Nanobody substitutions at a strand-and-loop site on a KTSC domain

How does a binder grip a surface where small hydrophobic patches lie among polar groups that are comfortable in water? On this target, a KTSC domain-containing protein, the strands present leucine and valine alongside glutamine and a positively charged arginine, while nearby loops add asparagines and exposed backbone. Covering the nonpolar parts risks costing the polar ones their hydrogen bonds.

Target sequence: MAFRDFAPFTSSSIQALRYDEGTQVLQVLFNNGGVYEYYGVPARMAEEFERSESKGVFLAANLKGHYRYSRV

Starting nanobody (VHH) sequence: EVQLVESGGGLVQAGGSLRLSCAASGFTSSTVLTGWYRQAPGKQRVVVASINKNGRANYANSVKGRFTISRDNAKNTVYLQMNSLKPEDTAVYYCARIYLTRSSVARSWGQGTQVTVSS

Modelled complex:
């Protein structure tokens, strides 16, 4: 019932990424302070995201338009 | 109880400068971002500038090159230096701190300080 931080990374747009396996929620904090939560994200998808070379590219290709989300 | 207090707003002629301050009291160090936001009458509150715990700043395109965000950790205060002010910068300016908790994200907002730029 708690978010796990992704391994350290550098991104031009994303400040932090966290995942709660129990709720399947992936949380994105952008550098400008925007926070988005993506719902129903399988653990395998979160693991692939964590291993990705570009967090911004992965988010756009694999999460936006594929999972329901809200701005929080 | 967490309080953020903005100060430094006021009336200034176009081309002038103001320095806003955001002091935090009664609060702990879990902040991941501090940001300045502004809200013009009838408009949504939008981000102007932010600074993360490592000192990396981010700016809205409309203020880039004119505004500078900075932080004084000893005073638990974040500043917004606003230069070359324009009438379109007129708004209520708010600071906010973003904290990541174990199960959520939390924000603390100040009450706002009015900035008015006359032509």
């Amino acid at each position: 019932m708690a978010f796990r931080d992704f391994a350290p990374f550098t991104s031009s747009s994303i400040q932090a990424l966290r995942y709660d396996e129990g709720t399947q929620v992936l949380q994105v904090l952008f550098n400008n302070g925007g926070v988005y939560e993506y719902y129903g994200v399988p653990a395998r998808m979160a693991e692939e995201f964590e291993r990705s070379e570009s967090k911004g590219v992965f988010l756009a290709a694999n999460l936006k338009g594929h999972y329901r989300y809200s701005r929080v | 109880e967490v309080q953020l207090v903005e100060s430094g707003g006021g009336l200034v002629q176009a081309g002038g400068s103001l320095r806003l301050s955001c002091a935090a009291s009664g609060f702990t160090s879990s902040t991941v971002l501090t940001g300045w936001y502004r809200q013009a009458p009838g408009k949504q509150r939008v981000v102007v500038a932010s600074i993360n715990k490592n000192g990396r700043a981010n700016y809205a395109n409309s203020v880039k090159g004119r505004f500078t965000i900075s932080r004084d950790n000893a005073k638990n205060t974040v500043y917004l230096q606003m230069n070359s002010l324009k009438p379109e910068d007129t708004a209520v300016y708010y600071c906010a701190r973003i904290y990541l908790t174990r199960s959520s994200v939390a924000r603390s907002w100040g009450q706002g300080t009015q900035v008015t730029v006359s032509s």

All structures and changes in binding described here are computed predictions, not measurements. Residues are numbered sequentially along each chain, without an antibody numbering scheme, and CDR1, CDR2 and CDR3 are the nanobody's variable loops. Each design makes one substitution in the current lead, which is initially the starting nanobody.

1. Binder Leu33, in CDR1, rests against target Asn31. What is the binding verdict on leucine 33 to aspartate? Unfavorable: predicted binding is weaker. The variant cannot be placed reliably on the target, so its contacts are unknown. A plausible cost is that aspartate removes nonpolar surface and brings a charge that is expensive to take out of water.

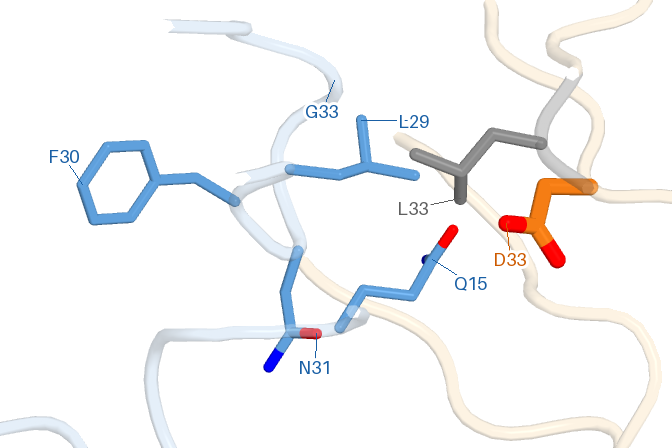
Leucine 33 to aspartate, with the old side chain gray, the new one orange, and target residues including Gln15, Leu29 and Asn31 blue. Dashes in these pictures mark polar contacts in a single prediction; the text follows the consensus of the predictions, so the two can differ.

2. In CDR3, the backbone of binder Thr101 hydrogen-bonds to target Arg18. Does threonine 101 to leucine reduce affinity for the target? No, it raises the predicted affinity, and Leu101 is carried forward. The same backbone bond is present afterward, so the contacts do not explain the gain. Leucine may better suit the shape or internal packing of the loop.

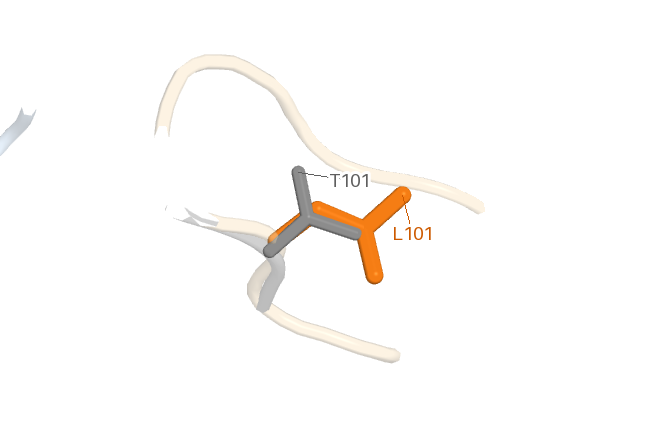
Threonine 101 to leucine, with no target residue near enough to be drawn.

3. Binder Thr31, in CDR1, makes no lasting contact with the target. Would changing threonine 31 to alanine improve on the current lead? Yes, it is a predicted improvement, and Ala31 joins Leu101 in the lead. Alanine has no steady target partner either. Any benefit is presumably indirect, perhaps through the positioning of its binder neighbors Val32 and Leu33.

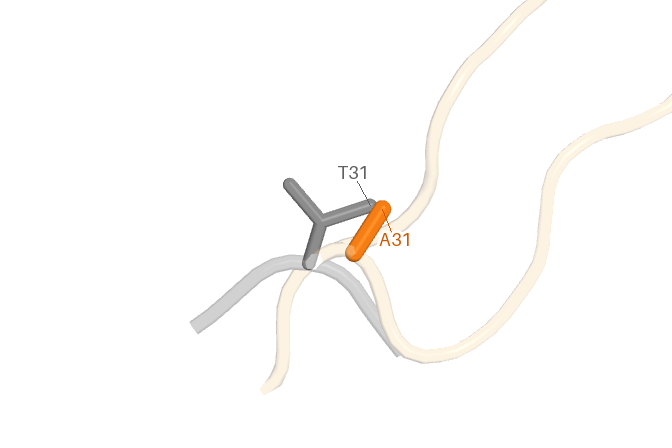
Threonine 31 to alanine, with no target residue within drawing distance.

4. Binder Arg107, in CDR3, hydrogen-bonds to the backbone of target Gly33 and Val72. What is the verdict on arginine 107 to glycine? Strongly unfavorable: modelled binding is much weaker. No dependable bound arrangement emerges. Glycine has no side chain to reach either partner, which suggests that arginine's bridge between them helps anchor the nanobody.

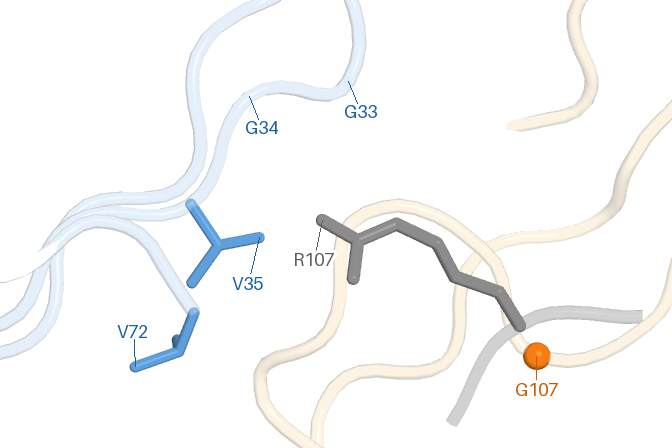
Arginine 107 to glycine, laid onto the earlier design's pose beside target Gly33, Val35 and Val72.

5. In CDR1, binder Val32 makes a hydrophobic contact with target Leu29. Does valine 32 to leucine reduce affinity? Yes, predicted affinity drops sharply. Leu32 still meets target Leu29 and also reaches target Gln15, but binder Leu33 loses the contact it has with Gln15 in the current lead. The longer side chain may crowd its neighbor out of a better fit.

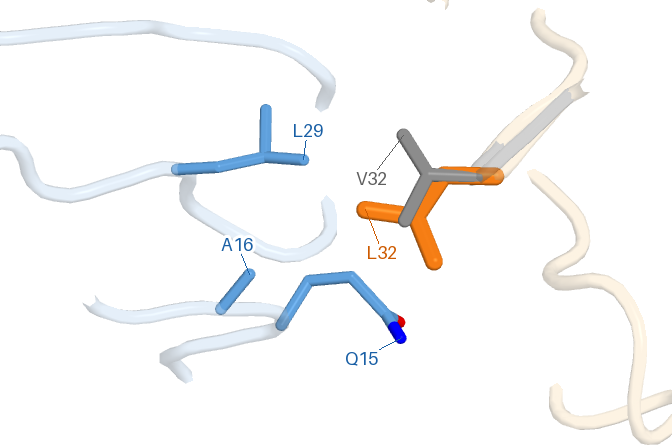
Valine 32 to leucine, near target Gln15, Ala16 and Leu29.

6. Binder Arg102, in CDR3, lies against target Ala2 and shares a backbone-to-backbone hydrogen bond with target Phe3. Would arginine 102 to glycine give a better lead? No, it is a large predicted setback. Both contacts disappear, and the Gly102 backbone bonds to target Arg18 instead. Glycine's flexibility probably lets the loop leave the shape that pairs with Phe3.

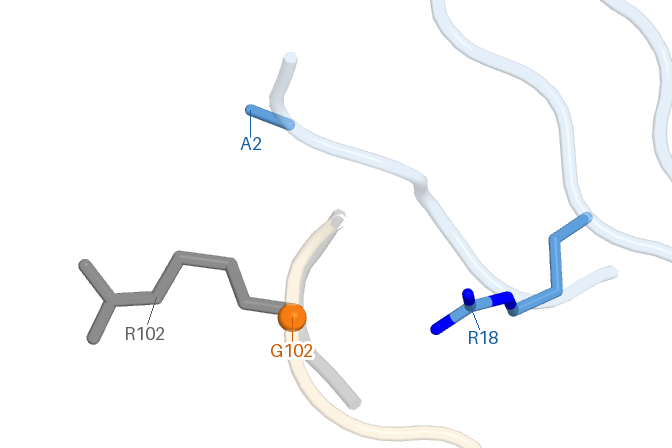
Arginine 102 to glycine, with target Ala2 and Arg18.

7. The side chain of binder Arg107 links the backbones of target Gly33 and Val72. How does binding fare with arginine 107 to tyrosine? Badly: it is predicted to be much weaker. Tyr107 keeps a hydrogen bond to Gly33 but has none to Val72. One hydroxyl on a rigid ring seems unable to replace several donors on a flexible, positively charged arm.

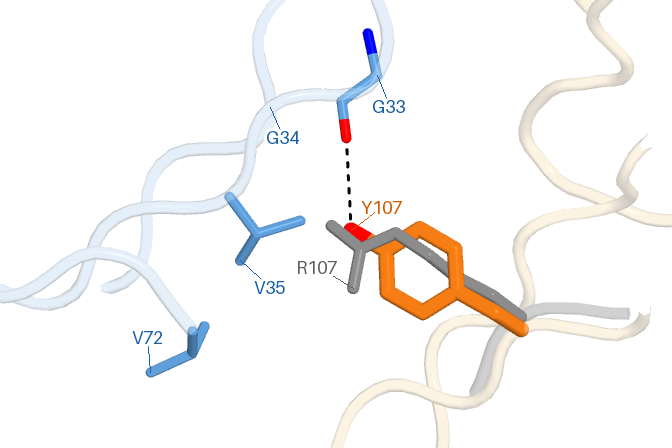
Arginine 107 to tyrosine, beside target Gly33, Val35 and Val72.

8. In the current lead, binder Leu100 of CDR3 nestles against target Arg18 and Leu29. Does leucine 100 to aspartate lower affinity? Yes, computed affinity falls steeply. The variant has no trustworthy placement on the target. Although aspartate could in principle form a salt bridge with Arg18, the position more likely needs nonpolar bulk against Leu29 and the arginine's hydrocarbon stem.

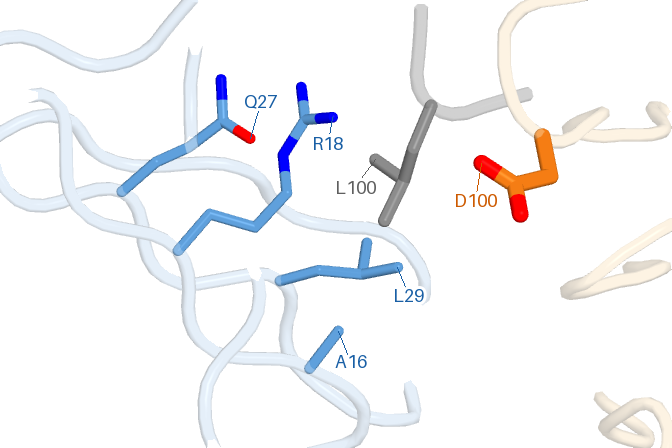
Leucine 100 to aspartate, laid onto the earlier design's pose near target Arg18, Gln27 and Leu29.

9. Binder Ser103, in CDR3, only grazes target Met1 and Phe3. Would swapping the current lead for the serine 103 to arginine variant help? No, the predicted change is a lateral one, and serine stays. Arg103 gains a hydrogen bond to the backbone of target Met1, but restraining a long side chain and a chain end may cost as much as the bond provides.

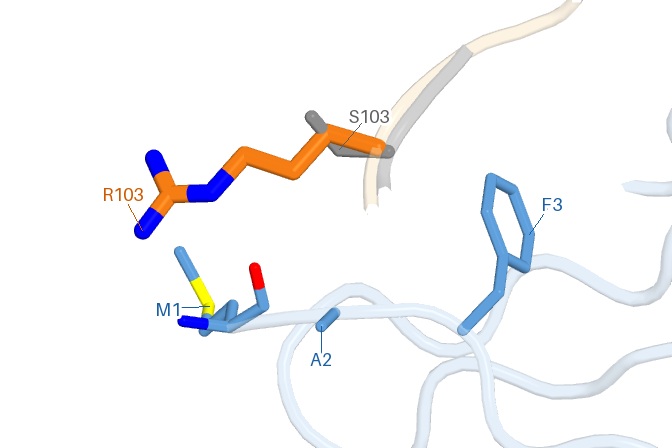
Serine 103 to arginine, with target Met1, Ala2 and Phe3.

10. Binder Arg107 donates hydrogen bonds to the target backbone at Gly33 and Val72. What is the verdict on arginine 107 to glutamine? Unfavorable: weaker binding is expected. Gln107 makes neither bond and merely brushes Gly33. Glutamine can also donate hydrogen bonds, but it is uncharged and probably too short to span these partners.

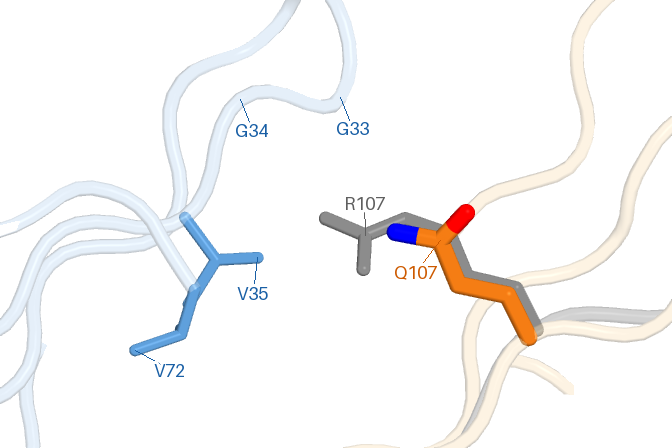
Arginine 107 to glutamine, near target Gly33, Val35 and Val72.

11. Binder Arg102 touches target Ala2 while its backbone pairs with that of target Phe3. Does arginine 102 to serine reduce affinity? No, it leaves predicted affinity about as it is, and the lead keeps arginine. Ser102 loses the Ala2 contact but preserves the bond to Phe3. Set beside the glycine design, this suggests that backbone pairing matters more here than side-chain length or charge.

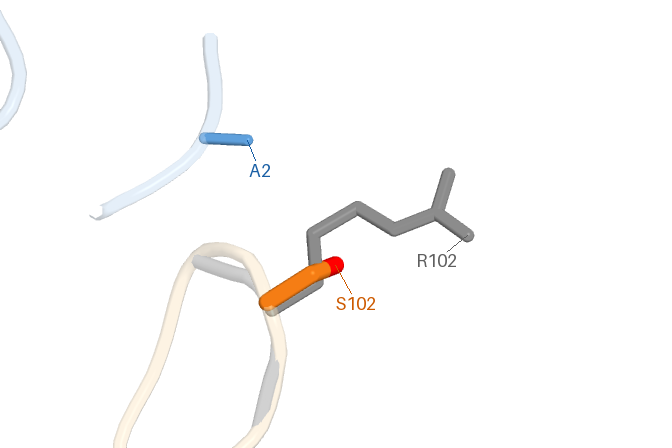
Arginine 102 to serine, beside target Ala2.

12. Binder Leu101 engages target Arg18 through a backbone hydrogen bond. Would leucine 101 to aspartate improve the lead? No, the prediction is a setback. Asp101 retains that bond and gains no salt bridge to the arginine. The unchanged contacts offer no explanation, though a short, charged side chain may support the loop less well than leucine.

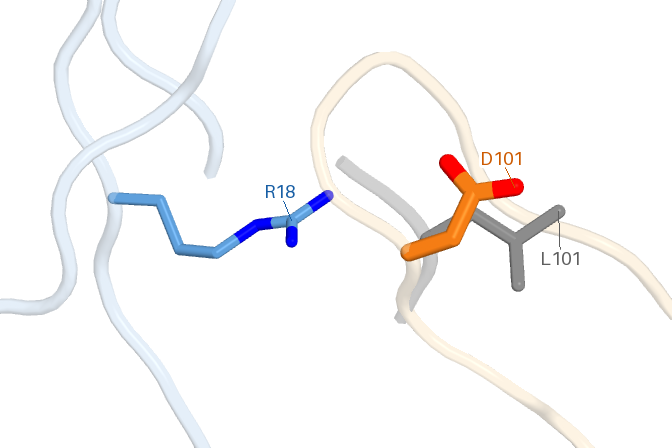
Leucine 101 to aspartate, with target Arg18.

13. In the current lead, binder Leu33 sits against target Gln15 and Asn31. What does leucine 33 to histidine do for binding? It greatly weakens predicted binding. His33 contacts target Asn32 and Gly33, bonding to the latter's backbone, and the nanobody shifts. Binder Val47 leaves target Asn32, binder Ser50 loses its bond to target Asn31, and binder Ile98 leaves target Leu29. The polar ring appears to win local contacts at the expense of the wider fit.

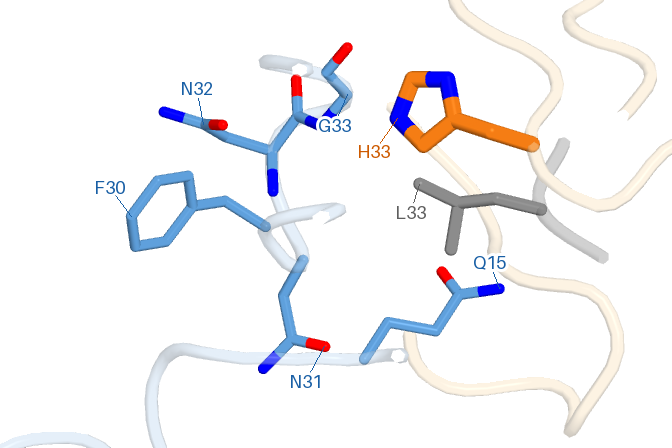
Leucine 33 to histidine, among target Gln15, Asn31, Asn32 and Gly33.

14. Binder Arg107 holds the target backbone at Gly33 and Val72 through hydrogen bonds. Does arginine 107 to phenylalanine reduce affinity? Yes, the modelled loss is large. Phe107 leans on target Val35, but its ring cannot make either bond. The added hydrophobic contact is apparently poor compensation for the polar ones.

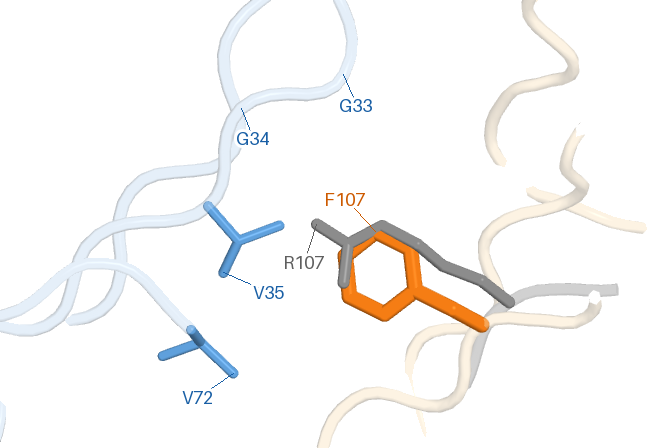
Arginine 107 to phenylalanine, with target Gly33, Val35 and Val72.

15. Binder Ser50, in CDR2, hydrogen-bonds to the backbone of target Asn31. Would serine 50 to tryptophan make a better lead? No, it is a setback for predicted binding. Trp50 also bonds to that backbone and presses against target Asn31 and Asn32, so the contacts alone do not account for the loss. The large ring may be awkward to accommodate beside this loop.

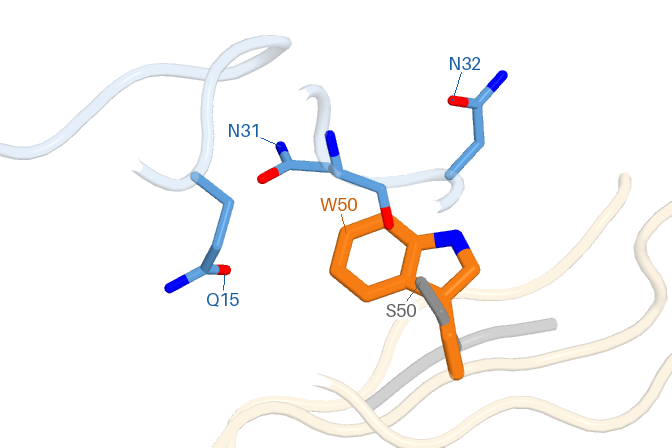
Serine 50 to tryptophan, near target Gln15, Asn31 and Asn32.

16. Binder Ser103 has only glancing contact with target Met1 and Phe3. What is the verdict on serine 103 to histidine? Indifferent: no real change is predicted, and serine remains. His103 bonds to the backbone of target Met1 and touches target Ala2. As with arginine here, extra contacts seem to be worth little, perhaps because this end of the target is mobile and exposed to water.

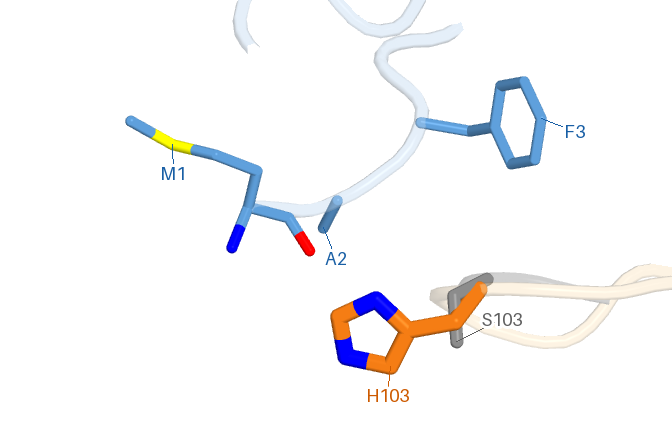
Serine 103 to histidine, beside target Met1, Ala2 and Phe3.

17. The backbone of binder Leu101 hydrogen-bonds to target Arg18. Does leucine 101 to asparagine lower affinity? Yes, it lowers the computed affinity, even though the bond survives. Asparagine is neutral, so charge alone is unlikely to explain the aspartate result. Leucine outperforms all three polar residues seen here, which points to a preference for hydrophobic character that the target contacts do not reveal.

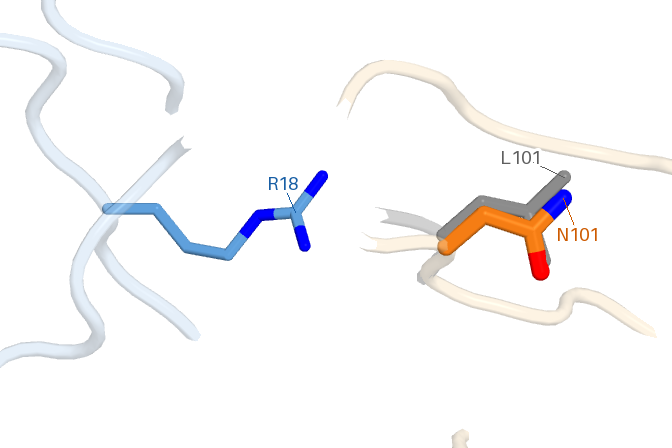
Leucine 101 to asparagine, near target Arg18.

18. The hydroxyl of binder Ser50 bonds to the backbone of target Asn31. Would serine 50 to threonine improve on the current lead? Yes, it is a predicted improvement, and Thr50 is kept. Threonine preserves the hydrogen bond and adds contact with target Asn32. Its extra methyl group plausibly fills a small space for which tryptophan is too bulky.

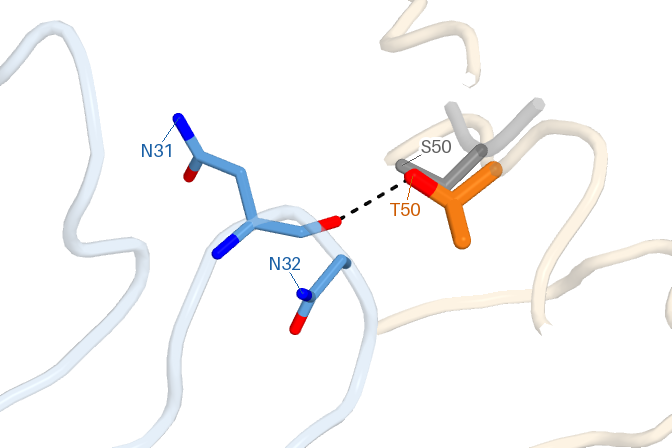
Serine 50 to threonine, with target Asn31 and Asn32.

The best design overall combines threonine 31 to alanine, serine 50 to threonine and threonine 101 to leucine. It is predicted to bind far better than the starting nanobody, with moderate confidence in the modelled interface.

Its sequence: EVQLVESGGGLVQAGGSLRLSCAASGFTSSAVLTGWYRQAPGKQRVVVATINKNGRANYANSVKGRFTISRDNAKNTVYLQMNSLKPEDTAVYYCARIYLLRSSVARSWGQGTQVTVSS

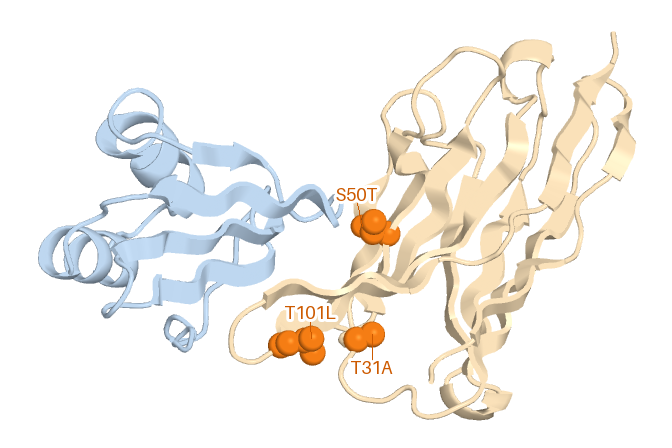
The whole final complex, with the target pale blue, the binder pale orange and the side chains that differ from the start as orange spheres.

What does this target want from a binder? The predictions favor well-placed hydrogen bonds to its backbone. Binder Arg107 bridges target Gly33 and Val72, a role that glycine, glutamine, tyrosine and phenylalanine all fail to fill. Binder position 50 suits a small hydroxyl side chain bonded to target Asn31, preferably threonine. Binder position 102 pairs with target Phe3 through its own backbone and accepts arginine or serine.

They also favor closely sized aliphatic side chains: binder Val32 on target Leu29, binder Leu33 on target Gln15, and binder Leu100 across target Arg18 and Leu29. Leucine at binder position 101 and alanine at 31 appear to help indirectly, while 103 tolerates serine, arginine or histidine. Binder Val47, Asn52, Asn58, Ile98, Ser104 and Val105 complete the modelled interface, but their preferences are untested.

On the binder, the predictions argue against extra bulk at 32, a large ring at 50, glycine at 102, and polar replacements for the leucines at 33, 100 and 101, even acidic ones near target Arg18. They disfavor gaining a new contact by displacing those already in place.